Side-chain preferences of a minibinder against a MerR-type domain

The starting design is a largely helical, 75-residue minibinder that lays its second helix against an HTH MerR-type domain-containing protein from Bradyrhizobium, with further contacts from its first and fourth helices and an acidic loop. All structures here are computer models, and every effect on binding is predicted from them rather than measured.

Target sequence: MRIGVLARAAGVSVPTIRYYESAGLLTPPGRQGGQRIYGGEDLKALRLIRHCRELDFSIDETREILASVQRRLPCSETKTYAEKHLGSIRKKIAELRALEATVAALVSGCEATCSGSAAPDCVILQAGVANCG

Starting design: QNFYEMLALLRANRRLDNKFIDYLDRISDDIKEDVRREFRRQNGGGGDDDDDDDDEDFSRFFIQAAFQQFRREHL

Predicted complex (target, then binder):
Amino acid sequence: MRIGVLARAAGVSVPTIRYYESAGLLTPPGRQGGQRIYGGEDLKALRLIRHCRELDFSIDETREILASVQRRLPCSETKTYAEKHLGSIRKKIAELRALEATVAALVSGCEATCSGSAAPDCVILQAGVANCG
Amino acid sequence: QNFYEMLALLRANRRLDNKFIDYLDRISDDIKEDVRREFRRQNGGGGDDDDDDDDEDFSRFFIQAAFQQFRREHL
Repeated sequence: MRIGVLARAAGVSVPTIRYYESAGLLTPPGRQGGQRIYGGEDLKALRLIRHCRELDFSIDETREILASVQRRLPCSETKTYAEKHLGSIRKKIAELRALEATVAALVSGCEATCSGSAAPDCVILQAGVANCG
Repeated sequence: QNFYEMLALLRANRRLDNKFIDYLDRISDDIKEDVRREFRRQNGGGGDDDDDDDDEDFSRFFIQAAFQQFRREHL
């Protein structure tokens, strides 16, 4: 199938397919009559790549997973990549919870200092917003 | 050379790759045509062949142009 048909079947744009080829996720097919002709294995690869992106894997992680599937490596290899990714997600959640606590403290501080007066020490509003009025 | 620098920048930030790919999927046909017209102008192209999708030089030029626009809009 031509690249336009592949793109529609996989639910991605032609430029995205070209980017994947440049990034080494897809092997460009041979030309037939001056045109690249794609097959069912390219469609399967694109669907796997899209699934990995939906799970927020990086391109490098996606490349490793795709290679593992293509080599028919044991499911335990894919599980290892998923466990590492889960660890990264958990670290980000902890960072966001720390940020949440910081912002919540600022909001509470603003509420304590804004009852019926000027907002000289509203730390959220040191950037110029007067919600306390 | 600038193309490979672009790839290195995208890979240095794990979420930037995915954001750029999302951008590539959403590029309008008008932007695509503007980039195609500029590519033909720079390469002395008076070509009547509009099948640039198979042209590796155009693909590289397009991806670089899209990345520069992406940087301006999202970075």

The binder's Leu7, Leu10, Phe20, Ile21, Leu24 and Ile63 gather around target Tyr19, while its Asp22 and Asp25 form salt bridges with target Arg53. Each round alters the current lead, meaning the best design so far.

Round 1 changes binder arginine 14 to proline and asparagine 18 to leucine, both in helix 2. Arg14 pairs with target Glu61, and Asn18 makes backbone-mediated hydrogen bonds with target Arg53 and Phe57. With these substitutions, the predicted association improves, and both are carried forward. Pro14 only grazes target Ser58 and Leu18 rests on target Ile59, while the acidic loop trades contacts with target Arg18 for one with Arg36. The added hydrophobic contact may help, but the two effects cannot be separated.

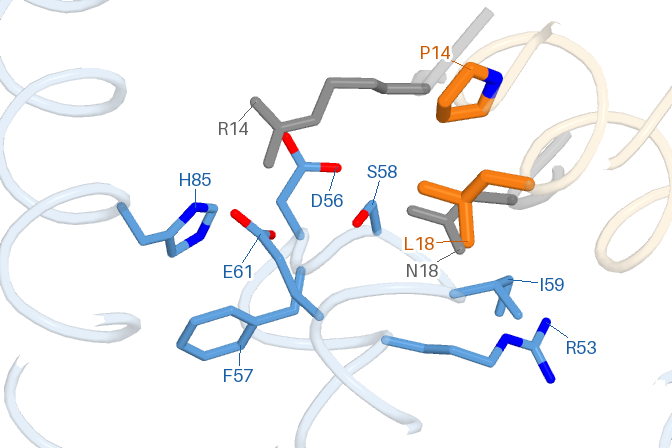
Arginine 14 to proline and asparagine 18 to leucine near target Ser58, Ile59 and Glu61, with old side chains gray, new ones orange and target residues blue. In every panel, a dashed line is a polar contact in that particular model; some don't hold up in repeat predictions, and the text doesn't count them.

Round 2 changes isoleucine 21 to tyrosine and, in helix 4, glutamate 56 to tyrosine. Ile21 nestles among target Tyr19, Tyr20, Arg53 and Ile59, and Glu56 pairs with target Arg36. The pair is predicted to hinder binding severely and is discarded. No reliable placement emerges, so crowding at position 21 and loss of the salt bridge remain conjectures.

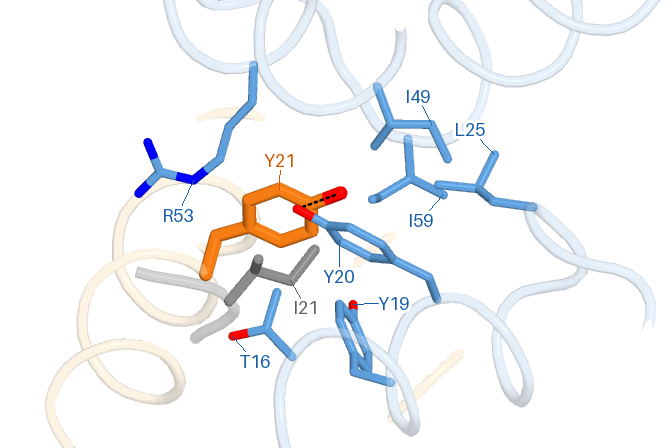
Isoleucine 21 to tyrosine among target Tyr19, Tyr20, Arg53 and Ile59.

Round 3 changes aspartate 17, a helix 2 residue hydrogen-bonded to target Tyr19, to glutamate. The complex is expected to form more readily, and this variant becomes the current lead. Glu17 keeps the bond and also lies against target Tyr19 and Ile59, probably because its extra methylene adds reach and packing surface.

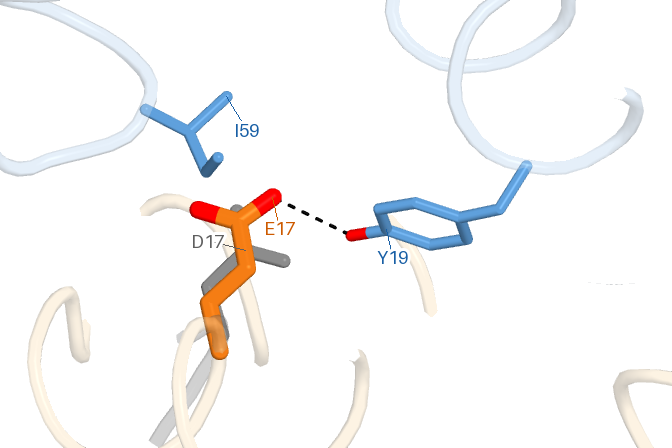
Aspartate 17 to glutamate beside target Tyr19 and Ile59.

Round 4 changes serine 28, a loop residue without lasting target contact, to histidine. The computed affinity hardly moves, and serine stays. Histidine finds no steady partner either, which presumably explains the indifference.

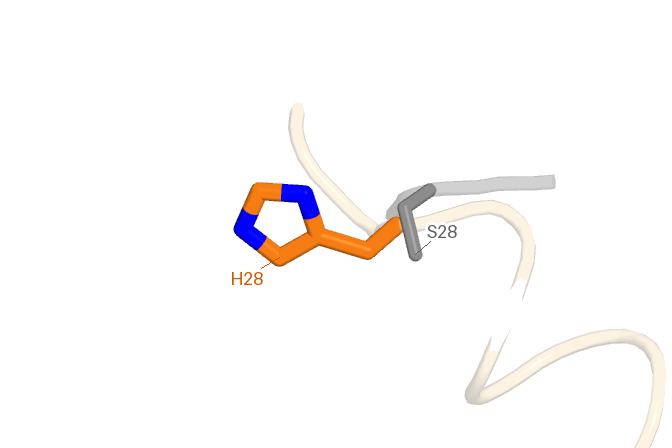
Serine 28 to histidine, with no target residue near enough to draw.

Round 5 changes glutamate 17 to glutamine and leucine 18 to phenylalanine. Both old residues touch target Ile59, and Glu17 also bonds to target Tyr19. The modelled interface is about equal to that of the current lead, which stands. Gln17 reproduces the glutamate's contacts, while Phe18 turns to target Arg53. Length and hydrogen bonding may therefore matter more than charge at position 17.

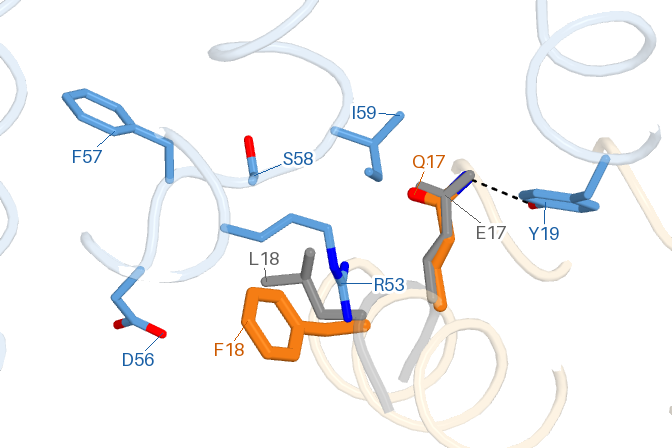
Glutamate 17 to glutamine and leucine 18 to phenylalanine near target Tyr19, Arg53 and Ile59.

Round 6 changes isoleucine 21 to leucine and, in the acidic loop, aspartate 54 to glutamate. Ile21 meets target Tyr19, Tyr20, Arg53 and Ile59, and in the current lead Asp54 engages target Arg18 and Arg31. With this pair, the modelled association improves, and both are kept. Leu21 retains all those neighbours but Arg53, whereas Glu54 merely brushes Arg18. These contacts do not explain the gain.

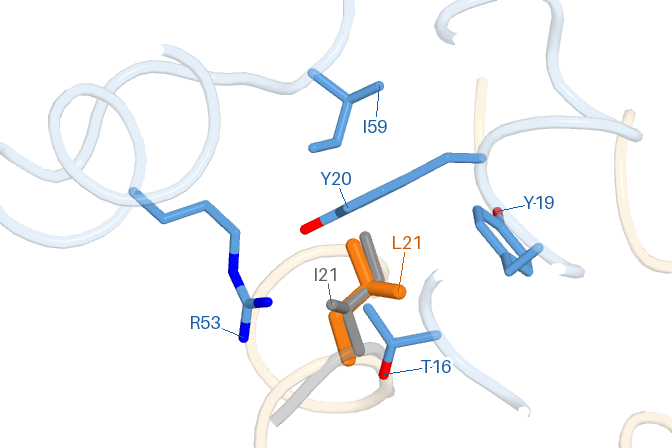
Isoleucine 21 to leucine among target Tyr19, Tyr20 and Ile59.

Round 7 changes phenylalanine 3, which leans on target Ser22 from helix 1, to tyrosine. The substitution is predicted to be binding-neutral and is not adopted. Tyr3 keeps the packing and adds a hydrogen bond to Ser22, which may only repay the cost of displacing water.

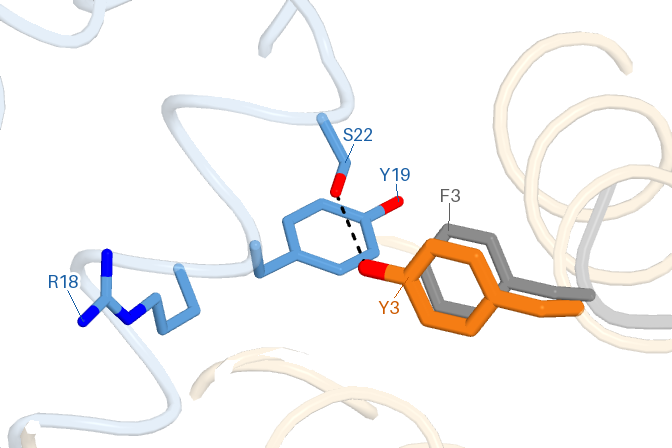
Phenylalanine 3 to tyrosine near target Arg18, Tyr19 and Ser22.

Round 8 changes glutamate 17 to leucine and aspartate 22 to glutamate. Glu17 contacts target Tyr19 and Ile59, and Asp22, further along helix 2, pairs with target Arg53. The complex is expected to form far less readily, so neither is kept. The binder cannot be placed with confidence. Leucine's side chain cannot hydrogen-bond to Tyr19, a plausible cause that this round does not isolate.

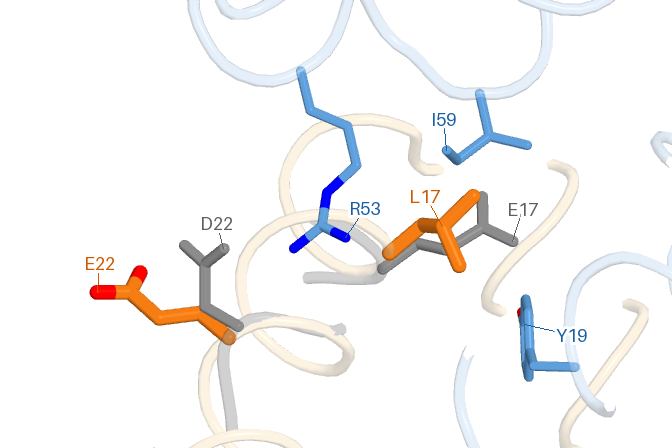
Glutamate 17 to leucine and aspartate 22 to glutamate, overlaid on the earlier pose beside target Tyr19, Arg53 and Ile59.

Round 9 changes arginine 11 in helix 1 to glutamate. Arg11 forms a salt bridge with target Asp60 but lies near the like charge of target Arg63. The predicted affinity moves downward, and arginine stays. Glu11 touches target Ile59, which binder Glu17 and Leu18 now release, and binder Phe20 leaves target Tyr19. Placing an acid near Asp60 may unsettle the surrounding packing.

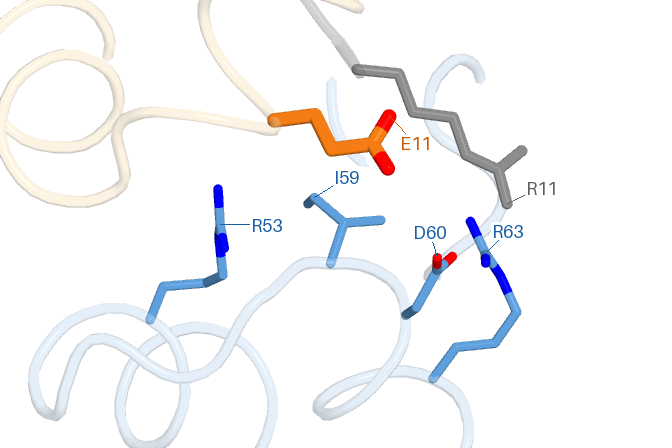
Arginine 11 to glutamate near target Ile59, Asp60 and Arg63.

Round 10 changes leucine 21 to tyrosine and isoleucine 63 to tryptophan. Leu21 sits against target Tyr19, Tyr20 and Ile59, and Ile63, in helix 4, against target Arg18 and Tyr19. The modelled interface is much worse than that of the current lead, and the pair is dropped. No dependable pose results, as with the earlier Tyr21 variant. This suggests limited room there, although tyrosine comes with a second substitution both times.

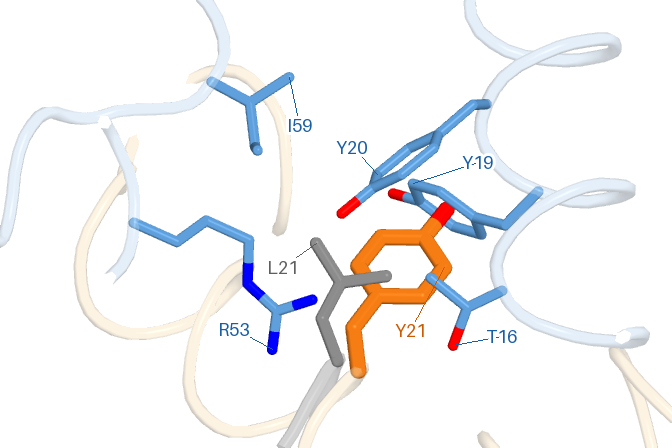
Leucine 21 to tyrosine, overlaid on the earlier pose among target Tyr19, Tyr20 and Ile59.

Round 11 changes isoleucine 63, the neighbour of target Arg18 and Tyr19, to leucine. The predicted association holds, and the current lead is retained. Leu63 keeps both contacts and reaches target Pro15, so either aliphatic shape appears to serve.

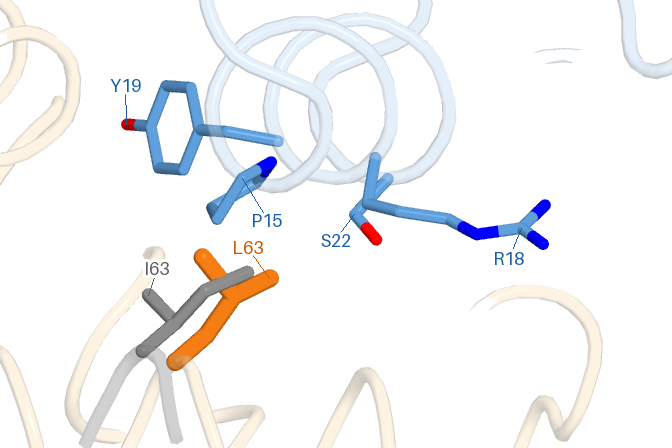
Isoleucine 63 to leucine beside target Pro15, Arg18 and Tyr19.

Round 12 changes arginine 11 to glutamine and arginine 15 to asparagine. Arg11 pairs with target Asp60 near Arg63, while Arg15 in helix 2 now has no stable partner. The pair is computed to be binding-neutral and is set aside. Gln11 skims target Ala23, Asp60 and Arg63, and Asn15 stays unengaged. Relief from repulsion may offset the lost salt bridge.

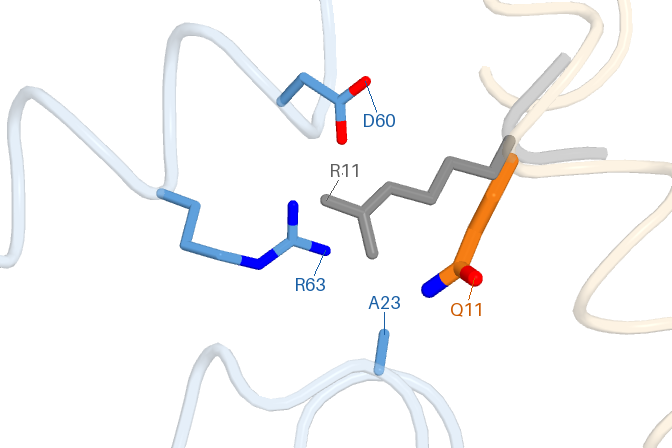
Arginine 11 to glutamine near target Ala23, Asp60 and Arg63.

Round 13 changes aspartate 25 to tyrosine and aspartate 52 to glutamate. From helix 2, Asp25 hydrogen-bonds to target Ser13 and Thr16 and pairs with target Arg53; the loop residue Asp52 has no regular contact. The complex is predicted to form less readily, and both are rejected. Tyr25 only grazes target Gly11 and Glu52 remains free, so loss of the polar network is the likelier cause.

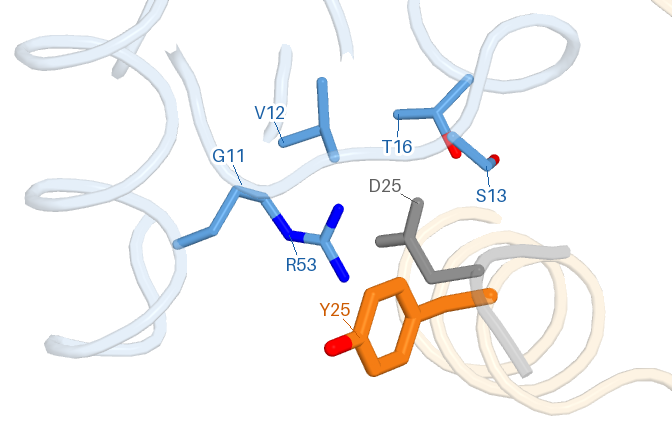
Aspartate 25 to tyrosine near target Gly11, Ser13, Thr16 and Arg53.

Round 14 changes glutamate 17 to asparagine and leucine 21 to alanine. Both old residues lie against target Tyr19 and Ile59, and Leu21 also meets target Tyr20. The computed affinity moves sharply downward, and the current lead stands. Asn17 keeps the hydrogen bond, but neither new residue packs against Tyr19, and Ala21 touches only target Tyr20 and Arg53. Binder Leu7 also loses Tyr19, so the shorter side chains probably leave that ring poorly enclosed.

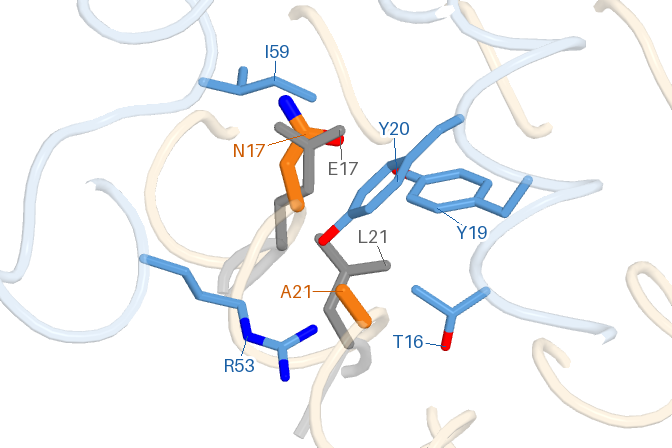
Glutamate 17 to asparagine and leucine 21 to alanine near target Tyr19, Tyr20, Arg53 and Ile59.

Round 15 changes leucine 10 to phenylalanine and phenylalanine 20 to serine. The old residues press on target Tyr19 from helices 1 and 2, respectively. The predicted interface is far poorer than that of the current lead, and neither is adopted. Without a trustworthy pose, added bulk at position 10 and lost hydrophobic surface at position 20 are both possible causes.

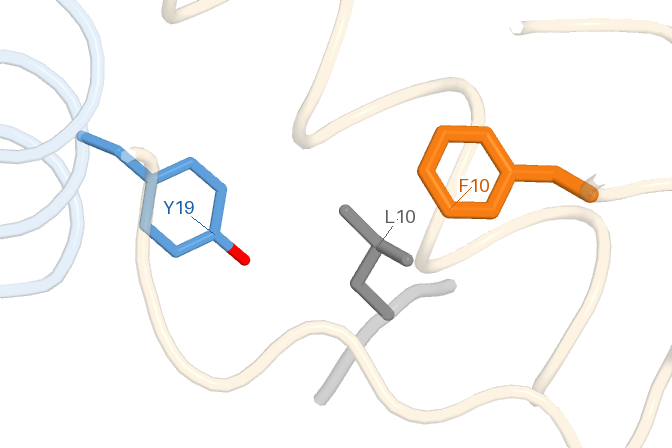
Leucine 10 to phenylalanine, overlaid on the earlier pose beside target Tyr19.

Round 16 changes leucine 10 to lysine and leucine 18 to phenylalanine. These leucines touch target Tyr19 and Ile59, respectively. The modelled association deteriorates greatly, and the pair is discarded. Phe18 spreads over target Arg53, Phe57, Ser58 and Ile59, but Lys10 finds no partner, and binder Phe3 and Leu7 lose their contacts. Since Phe18 is tolerated in round 5, the likelier explanation is that lysine loosens helix 1 from the target.

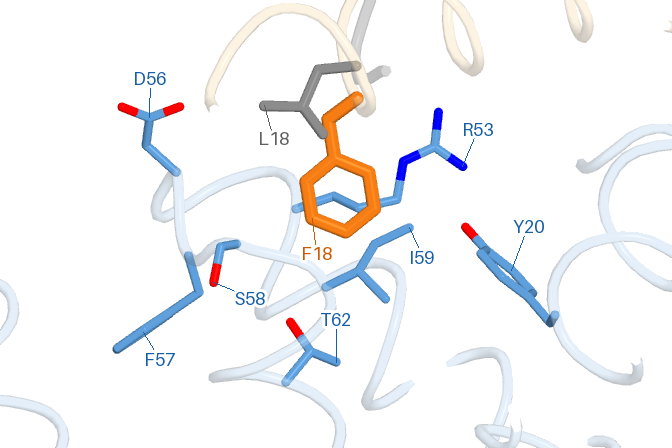
Leucine 18 to phenylalanine beside target Arg53, Phe57, Ser58 and Ile59.

Round 17 changes aspartate 22, a salt-bridge partner of target Arg53, to glutamate. The substitution is predicted to be binding-neutral, and aspartate stays. Glu22 scarcely contacts Arg53, suggesting that this bridge is dispensable and that Leu17 is the main liability in round 8.

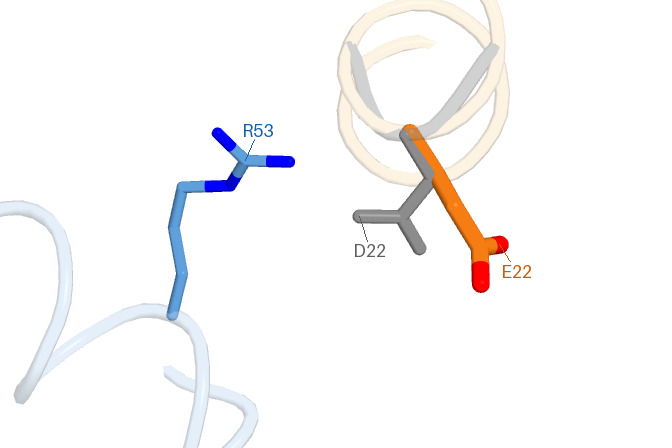
Aspartate 22 to glutamate beside target Arg53.

The best design overall comes from round 6. It carries Pro14, Glu17, Leu18, Leu21 and Glu54, has a confidently modelled interface, and is predicted to bind far better than the start.

Final design: QNFYEMLALLRANPRLELKFLDYLDRISDDIKEDVRREFRRQNGGGGDDDDDDEDEDFSRFFIQAAFQQFRREHL

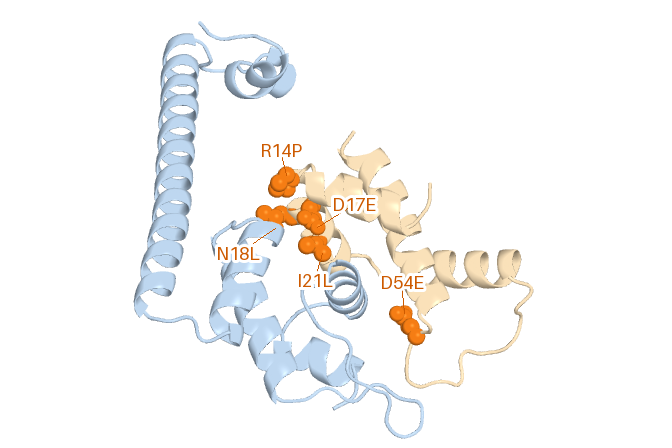
The final complex, with the target pale blue, the binder pale orange and side chains that differ from the start as orange spheres.

The predictions favor a binder that encloses target Tyr19 and covers nearby Ile59, using hydrophobic side chains at binder positions 7, 10, 18, 20, 21 and 63. A medium aliphatic residue such as leucine suits position 21, and leucine or isoleucine suits position 63. Position 17 does best with a long hydrogen-bonding side chain, glutamate or apparently glutamine, and position 25 with an aspartate that engages target Ser13, Thr16 and Arg53. Positions 3, 15, 22 and 28 tolerate the alternatives tried.

The predictions disfavor glutamate at position 11. On the less certain evidence of paired substitutions, they also disfavor leucine at 17, tyrosine or alanine at 21, tyrosine at 25, lysine or phenylalanine at 10, serine at 20 and tryptophan at 63. Around target Tyr19, a close fit appears to count for more than bulk.